Engineer: The residue that stands out on this target is a glycine partway along a helix, a bare spot among leucines and alanines where a binder's side chain can come in close. The target is a substrate-binding domain-containing protein from Micrococcales, and the binder is a 93-residue miniprotein that lays two helices across the site.
Target sequence: DRAAVIGSGAPGLRAVGVDNRGGAAALARELLALGYEDIAVLAGPDELVTVRDRVDGFLSVLPDATVVNAEFTRDGGHRAMTELLASGARPDCVFAVSDVMAIGAMAALREAGIAPGEGIGVAGFDDIPLVGDVTPALTSVALPLADIGARALELALADEAPDGSAVVAEVHVRASTPRR
Starting binder: SEAKFERGEAVLNEFREEIERSHARQMELLEFELEQALEEVEREGDDDGSEEREERIIERSERMREAIERDHADSMEAYEDLMALLDRLRANS

Analyst: That glycine is Gly149, with Leu145, Ala146, Ala152, Leu153, Ala156 and Leu157 on the same side. Loops carrying Ile6 and Leu13 lie at one edge, and Arg74, Asp75, Pro129 and Asp133 lie further off. The structures and the binding effects we discuss are all calculated; none has been measured.

Engineer: The first step joins p.Val11Ile, p.Glu14His and p.Phe15Met, all on the binder's first helix. Val11 rests against Ala152 and Ala156, Glu14 hydrogen-bonds to the backbone of Gly12, and Phe15 covers Leu145 and Gly149. What happens to predicted affinity for the target?

Analyst: Affinity is predicted to fall, so the starting design stays the best design so far. Ile11 adds Ala4 to its contacts and Met15 keeps both of Phe15's, but His14 only comes near Ile6. The lost hydrogen bond may contribute, though three replacements together can't be separated.

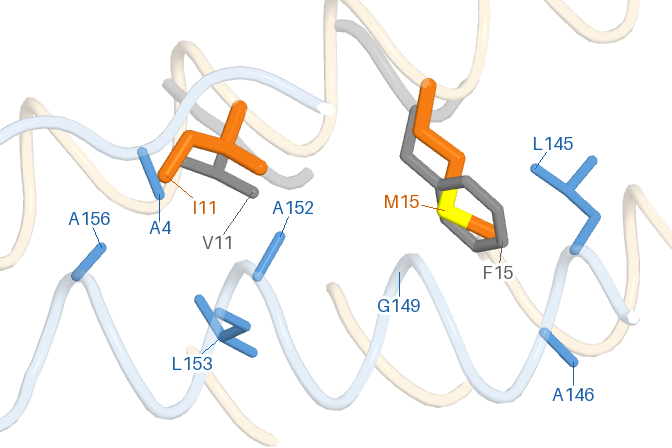
Close-up of p.Val11Ile and p.Phe15Met near target residues Ala4, Leu145, Gly149, Ala152 and Ala156, with the old side chains gray, the new ones orange and the target's residues blue. In every panel, a dashed line is a polar contact in that particular model; the text counts only contacts that most of the models share.

Engineer: Next come p.Glu40Gln on the first helix and p.Ser75Asn on the second. Glu40 has no steady contact with the target, and Ser75 only grazes Leu145. Would this variant bind the target weaker than the best design so far, or stronger?

Analyst: Stronger, by prediction, and both replacements are carried forward. Gln40 still touches nothing steadily, while Asn75 now rests against Leu145, as does the binder's Ile19. Asparagine is larger than serine, which probably helps it reach, but the pair was not split.

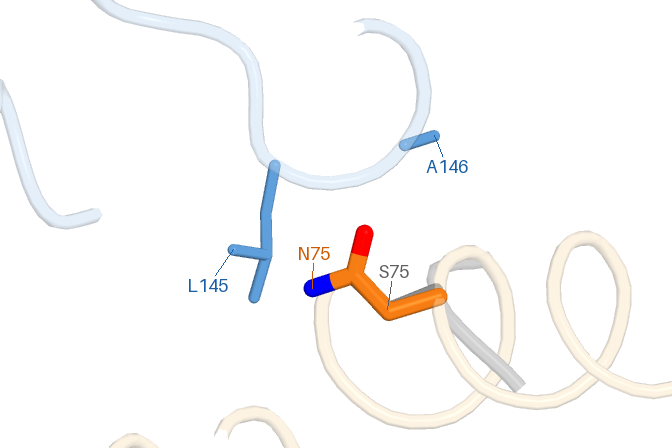
Close-up of p.Ser75Asn beside target residues Leu145 and Ala146.

Engineer: This step is a single replacement, p.Leu82Val, on the second helix. Leu82 sits against Gly149, Ala150 and Leu153. Does it make the binder bind the target better, as predicted?

Analyst: No, it is predicted to bind far worse, so Leu82 stays. Val82 meets the same three residues, so the local contacts alone don't explain the size of the drop. Valine is smaller and branched differently, and probably fills the space less well. Elsewhere, Lys4 loses its salt bridge with the target's Asp159.

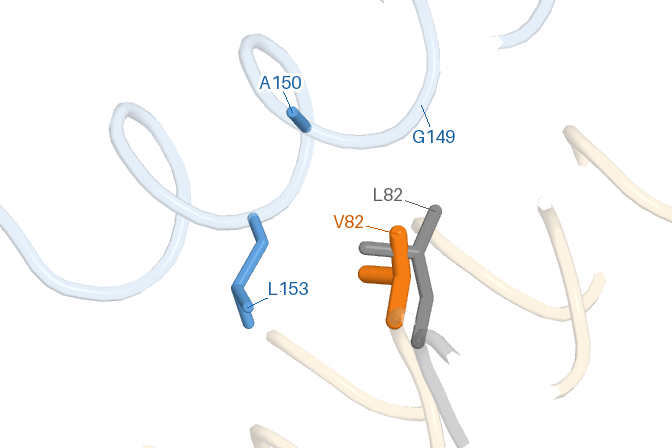
Close-up of p.Leu82Val against target residues Gly149, Ala150 and Leu153.

Engineer: Now p.Glu18Leu and p.Gln26Asp, both on the first helix. Glu18 comes near Ile6 and Leu145 without settling on either, and Gln26 lies against Ile128 and Pro129. If we swap in this variant, is the binder predicted to hold onto the target any differently?

Analyst: Yes, it is predicted to hold on better, and both replacements are kept. Leu18 now sits against Leu13 and Leu145, where a greasy side chain likely suits the surroundings better than a charged one. Asp26 keeps Pro129 but gives up Ile128, so it is less obviously a help.

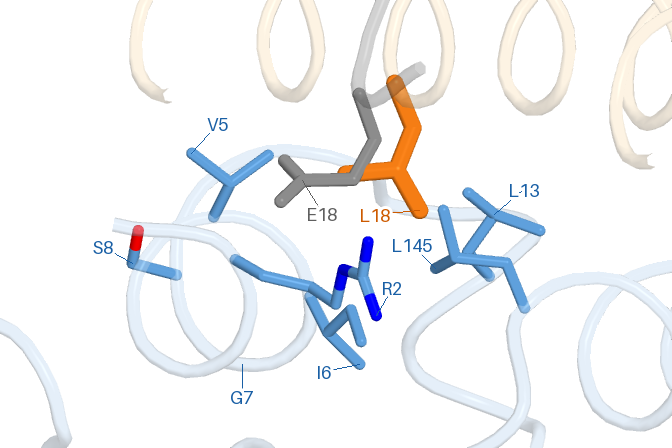
Close-up of p.Glu18Leu near target residues Ile6, Leu13 and Leu145.

Engineer: Position 11 returns, alone, as p.Val11Ala. In the best design so far, Val11 touches Ala152. Does predicted binding survive intact?

Analyst: Yes, and it is predicted to improve, so Ala11 is carried forward. It still touches Ala152, while Arg7 gains contact with Ala156 and Ala10 with Leu13. Glu14 loses its hydrogen bonds to the backbone of Gly12 and Leu13, so the change is not all gain. The likely reason is size: a small side chain suits a close approach to the target's alanines.

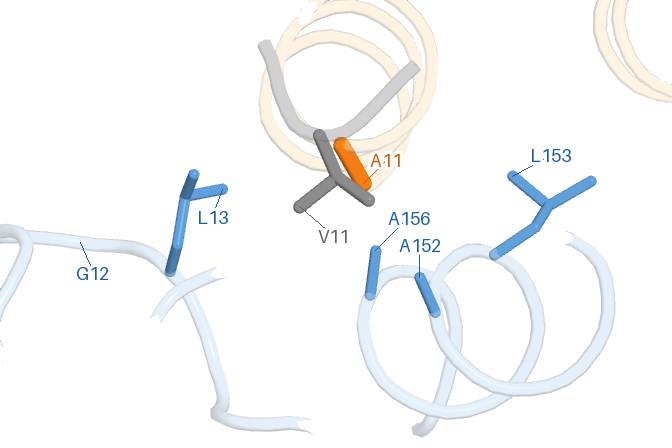
Close-up of p.Val11Ala near target residues Leu13, Ala152 and Ala156.

Engineer: This step has p.Arg7Leu and p.Arg25Lys on the first helix and p.Leu82Ile on the second. Arg7 hydrogen-bonds to the backbone of Ala156 and Ala158 and rests on Ala156, though it lies close to the like-charged Arg14. Arg25 is only near Asp1, and Leu82 still covers Gly149, Ala150 and Leu153. What happens to predicted affinity?

Analyst: Affinity is predicted to fall, and none of the three is kept. Leu7 turns to Gly12 and Leu13, Lys25 has no steady contact, and Ile82 meets the same residues as Leu82. Leucine's side chain cannot hydrogen-bond, so losing Arg7's bonds may matter, but the set doesn't isolate it.

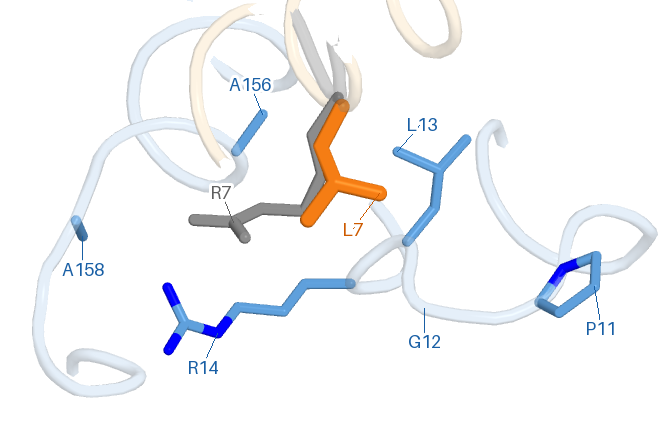
Close-up of p.Arg7Leu near target residues Gly12, Leu13, Arg14, Ala156 and Ala158.

Engineer: Three more on the first helix: p.Phe15Leu, p.Ile19Glu and p.Asp26Ser. Phe15 now covers Ile6, Leu145 and Gly149, Ile19 is just within reach of Leu145, and Asp26 sits against Pro129. Would this variant bind weaker than the best design so far, or stronger?

Analyst: Much weaker, by prediction, and the best design so far stands. The predicted placement of this variant on the target is too uncertain to read any new contacts. A charged glutamate near Leu145 is a plausible problem, as is the loss of the aromatic ring, but nothing here tells them apart.

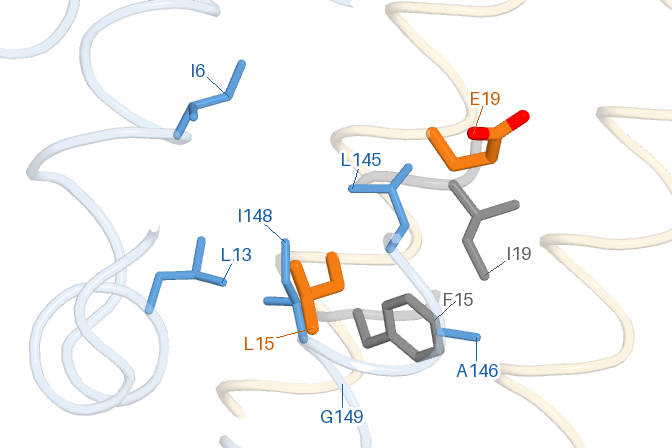
Close-up of p.Phe15Leu and p.Ile19Glu near target residues Ile6, Leu145 and Gly149.

Engineer: Next, p.Phe5Ser and p.Glu14Gln on the first helix, with p.Asp71Leu on the second. Phe5 rests against Leu157. Glu14 touches Ile6 and Leu13 and hydrogen-bonds to the backbone of Gly7. Asp71 pairs with Arg2 in a salt bridge and lies on Pro129. Does this make the binder bind better, as predicted?

Analyst: No, it is predicted to bind far worse, and all three are dropped. Ser5 has no steady contact, Gln14 hydrogen-bonds to the backbone of Ala4 and Ile6 instead, and Leu71 keeps Pro129 but cannot form the salt bridge. Serine is small and polar, a likely poor stand-in for phenylalanine beside a leucine, though the blame can't be assigned.

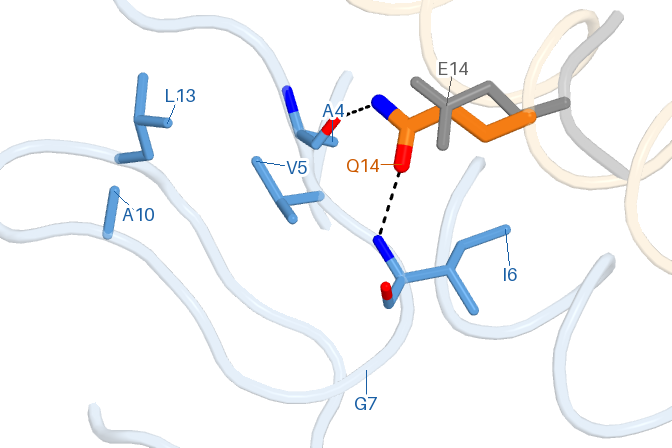
Close-up of p.Glu14Gln near target residues Ala4, Ile6, Gly7 and Leu13.

Engineer: Now p.Leu30Tyr and p.Phe32Arg on the first helix, and p.Ala67Ser on the second. Leu30 is marginal, near Leu130; Phe32 lies over Arg74; Ala67 touches Pro129. If we swap in this variant, is the binder predicted to hold on any differently?

Analyst: Yes, it is predicted to hold on better, and all three are carried forward. Arg32 forms a salt bridge with Asp75 while still lying against Arg74, a like charge. Ser67 hydrogen-bonds to Asp133, and the binder's Gln36 gains a hydrogen bond to Arg74. Tyr30 remains marginal. The new polar pairings probably help, but which one matters most is unresolved.

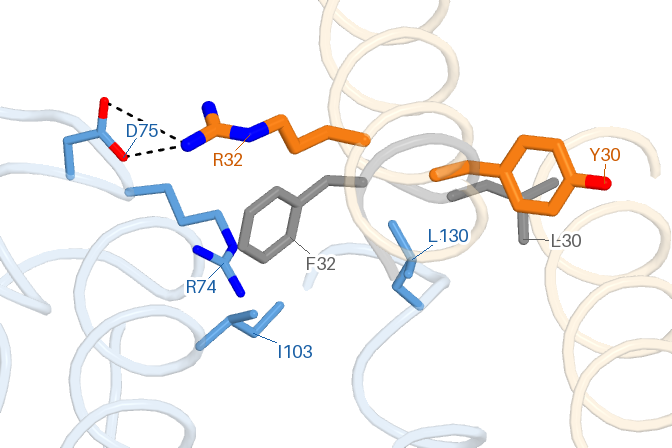
Close-up of p.Phe32Arg and p.Leu30Tyr near target residues Arg74, Asp75, Ile103 and Leu130.

Engineer: This step pairs p.Gln36Asp on the first helix with p.Asp71Trp on the second. Gln36 hydrogen-bonds to Arg74, and Asp71 rests on Pro129. Does predicted binding survive intact?

Analyst: No, it is predicted to weaken, so Gln36 and Asp71 stay. Asp36 makes a salt bridge with Arg74, which looks favorable by itself, and Trp71 still covers Pro129. Contacts made by Ala10, Glu14 and Phe15 are lost elsewhere. Tryptophan's bulk may be involved, but the contacts don't settle it.

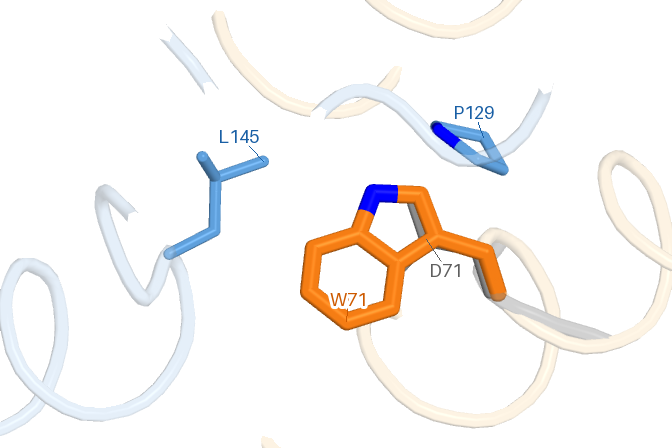
Close-up of p.Asp71Trp near target residues Pro129 and Leu145.

Engineer: Two on the first helix: p.Ser22Arg and p.Tyr30Ala. Ser22 is at the fringe of Leu145, and Tyr30 at the fringe of Leu130. What happens to predicted affinity?

Analyst: Affinity is predicted to hold roughly steady, so the best design so far is unchanged. Arg22 now lies against Leu145, Ala30 is as marginal as Tyr30, and Arg32 loses its contact with Arg74. Small gains and losses may cancel.

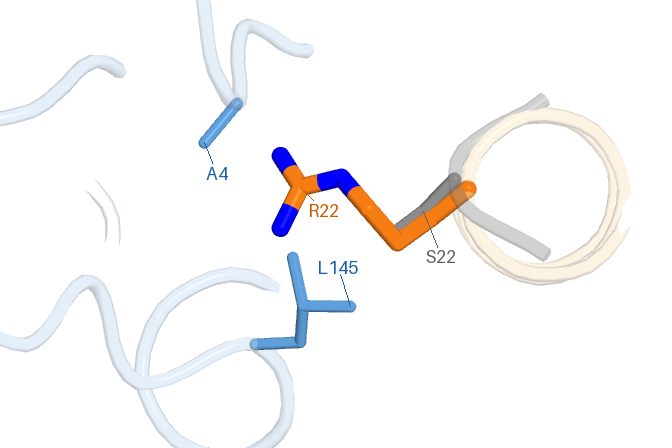
Close-up of p.Ser22Arg near target residues Ala4 and Leu145.

Engineer: Next, p.Lys4Val and p.Phe15Met on the first helix. Lys4 rests on Leu157, and Phe15 covers Ile6, Leu145, Ala146 and Gly149. Would this variant bind weaker, or stronger?

Analyst: Weaker, by prediction, and neither is kept. Val4 still meets Leu157, but Met15 keeps only Gly149, and Phe5 loses Leu157. Methionine lacks the flat aromatic ring, which probably costs coverage, although Lys4 changed too.

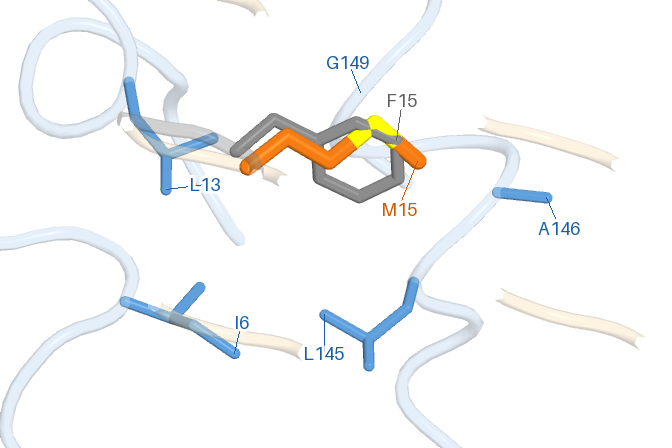
Close-up of p.Phe15Met near target residues Ile6, Leu145, Ala146 and Gly149.

Engineer: Three on the second helix: p.Arg56Glu, p.Arg60Gln and p.Glu77Gln. Arg56 and Glu77 have no steady contact, and Arg60 is loosely near Asp133 and Thr135. Does this make the binder bind better, as predicted?

Analyst: No, predicted binding stays about the same, and the best design so far remains. Gln60 hydrogen-bonds to Thr135 and to the backbone of Asp133, while the other two still touch nothing steadily. The new bonds bring no visible predicted gain, perhaps because arginine's charge near Asp133 is given up.

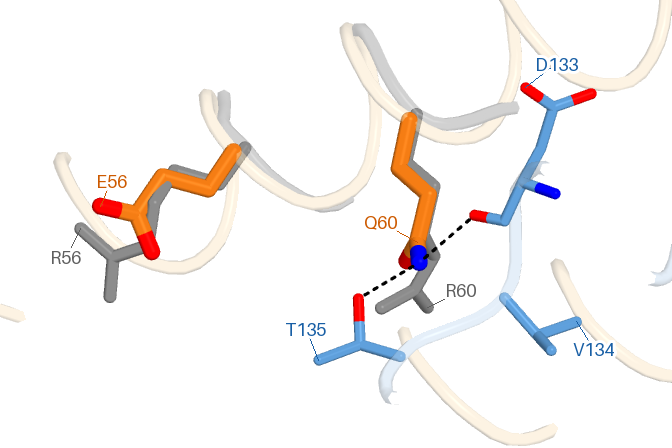
Close-up of p.Arg60Gln and p.Arg56Glu near target residues Asp133, Val134 and Thr135.

Engineer: Now p.Ala11Met and p.Phe15Val on the first helix, with p.Leu82Val on the second. Ala11 touches Ala152, Phe15 covers Ile6, Leu145, Ala146 and Gly149, and Leu82 sits on Gly149, Ala150 and Leu153. Is the binder predicted to hold on any differently?

Analyst: Yes, it is predicted to lose much of its hold, and all three are rejected. Met11 spreads over Ile6, Ala152 and Ala156, Val15 keeps only Ile6 and Gly149, and Val82 meets the same three residues as before. Val82 was predicted to be harmful alone; the smaller side chain at 15 may add to that.

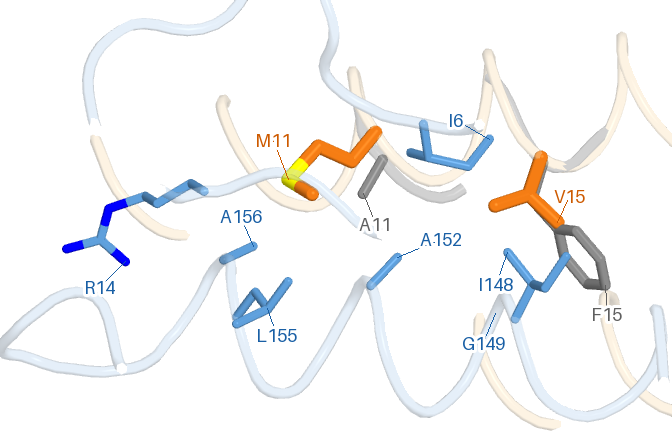
Close-up of p.Phe15Val and p.Ala11Met near target residues Ile6, Gly149, Ala152 and Ala156.

Engineer: This step joins p.Leu18Gln on the first helix and p.Asp71Pro on the second. Leu18 rests against Ala4, Ile6 and Leu145, and Asp71 against Pro129. Does predicted binding survive intact?

Analyst: No, it is predicted to weaken greatly, and neither is kept. Gln18 hydrogen-bonds to the backbone of Val5 and touches that residue, but loses Leu18's three contacts. Pro71 still meets Pro129. Proline tends to disrupt helices, a likely problem here, though the two replacements aren't separated.

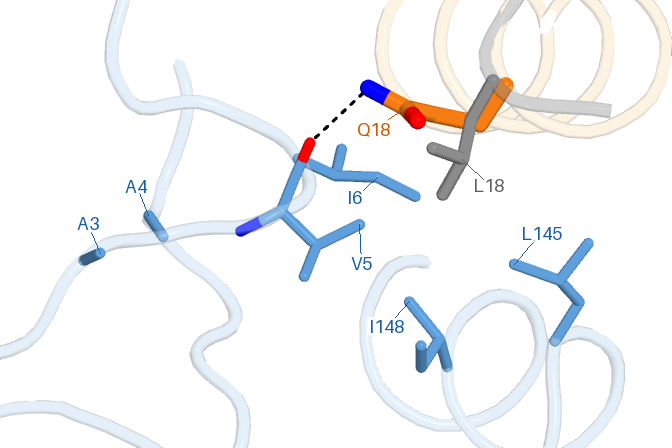
Close-up of p.Leu18Gln near target residues Ala4, Val5, Ile6 and Leu145.

Engineer: Which design stands at the end?

Analyst: The one carrying Ala11, Leu18, Asp26, Tyr30, Arg32, Gln40, Ser67 and Asn75, predicted to bind far better than the starting design.
Final binder: SEAKFERGEAALNEFRELIERSHARDMELYERELEQALEQVEREGDDDGSEEREERIIERSERMRESIERDHADNMEAYEDLMALLDRLRANS

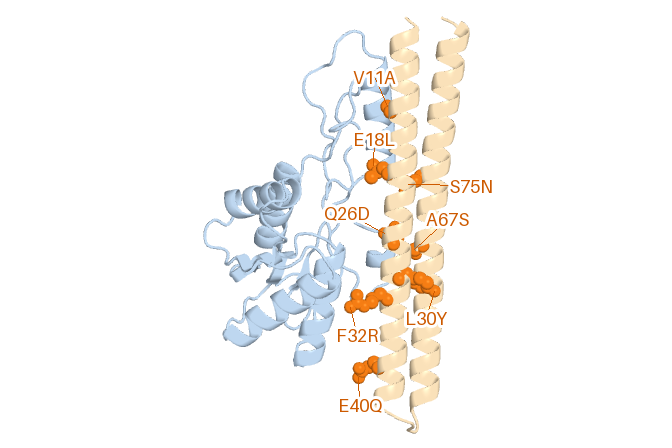
The whole final complex, target pale blue and binder pale orange, with side chains that differ from the start shown as orange spheres.

Engineer: So what does this target want from a binder?

Analyst: The predictions favor a greasy, closely fitted center. Leucine at 82 is the clearest need, since valine alone was predicted to be far worse. Alanine at 11 also has single-replacement support, and the larger isoleucine and methionine appeared only in losing sets. Phenylalanine at 15 looks important: methionine, leucine and valine all came with predicted losses, though always in company. Leucine at 18 is favored over glutamate or glutamine with the same caution.

Around that center, polar groups seem useful where they have partners: Arg7 at the backbone of Ala156, Arg32 at Asp75, Ser67 at Asp133. None was tested alone. Keeping Phe5 against Leu157 and Asp71 by Pro129 is the safer choice, since every set that changed them was predicted to be worse. Positions 22, 30, 56, 60 and 77 look tolerant of the replacements tried together there. What to avoid is bulk at 11, trimming at 82 and probably 15, and, more tentatively, charge at 19 or proline at 71.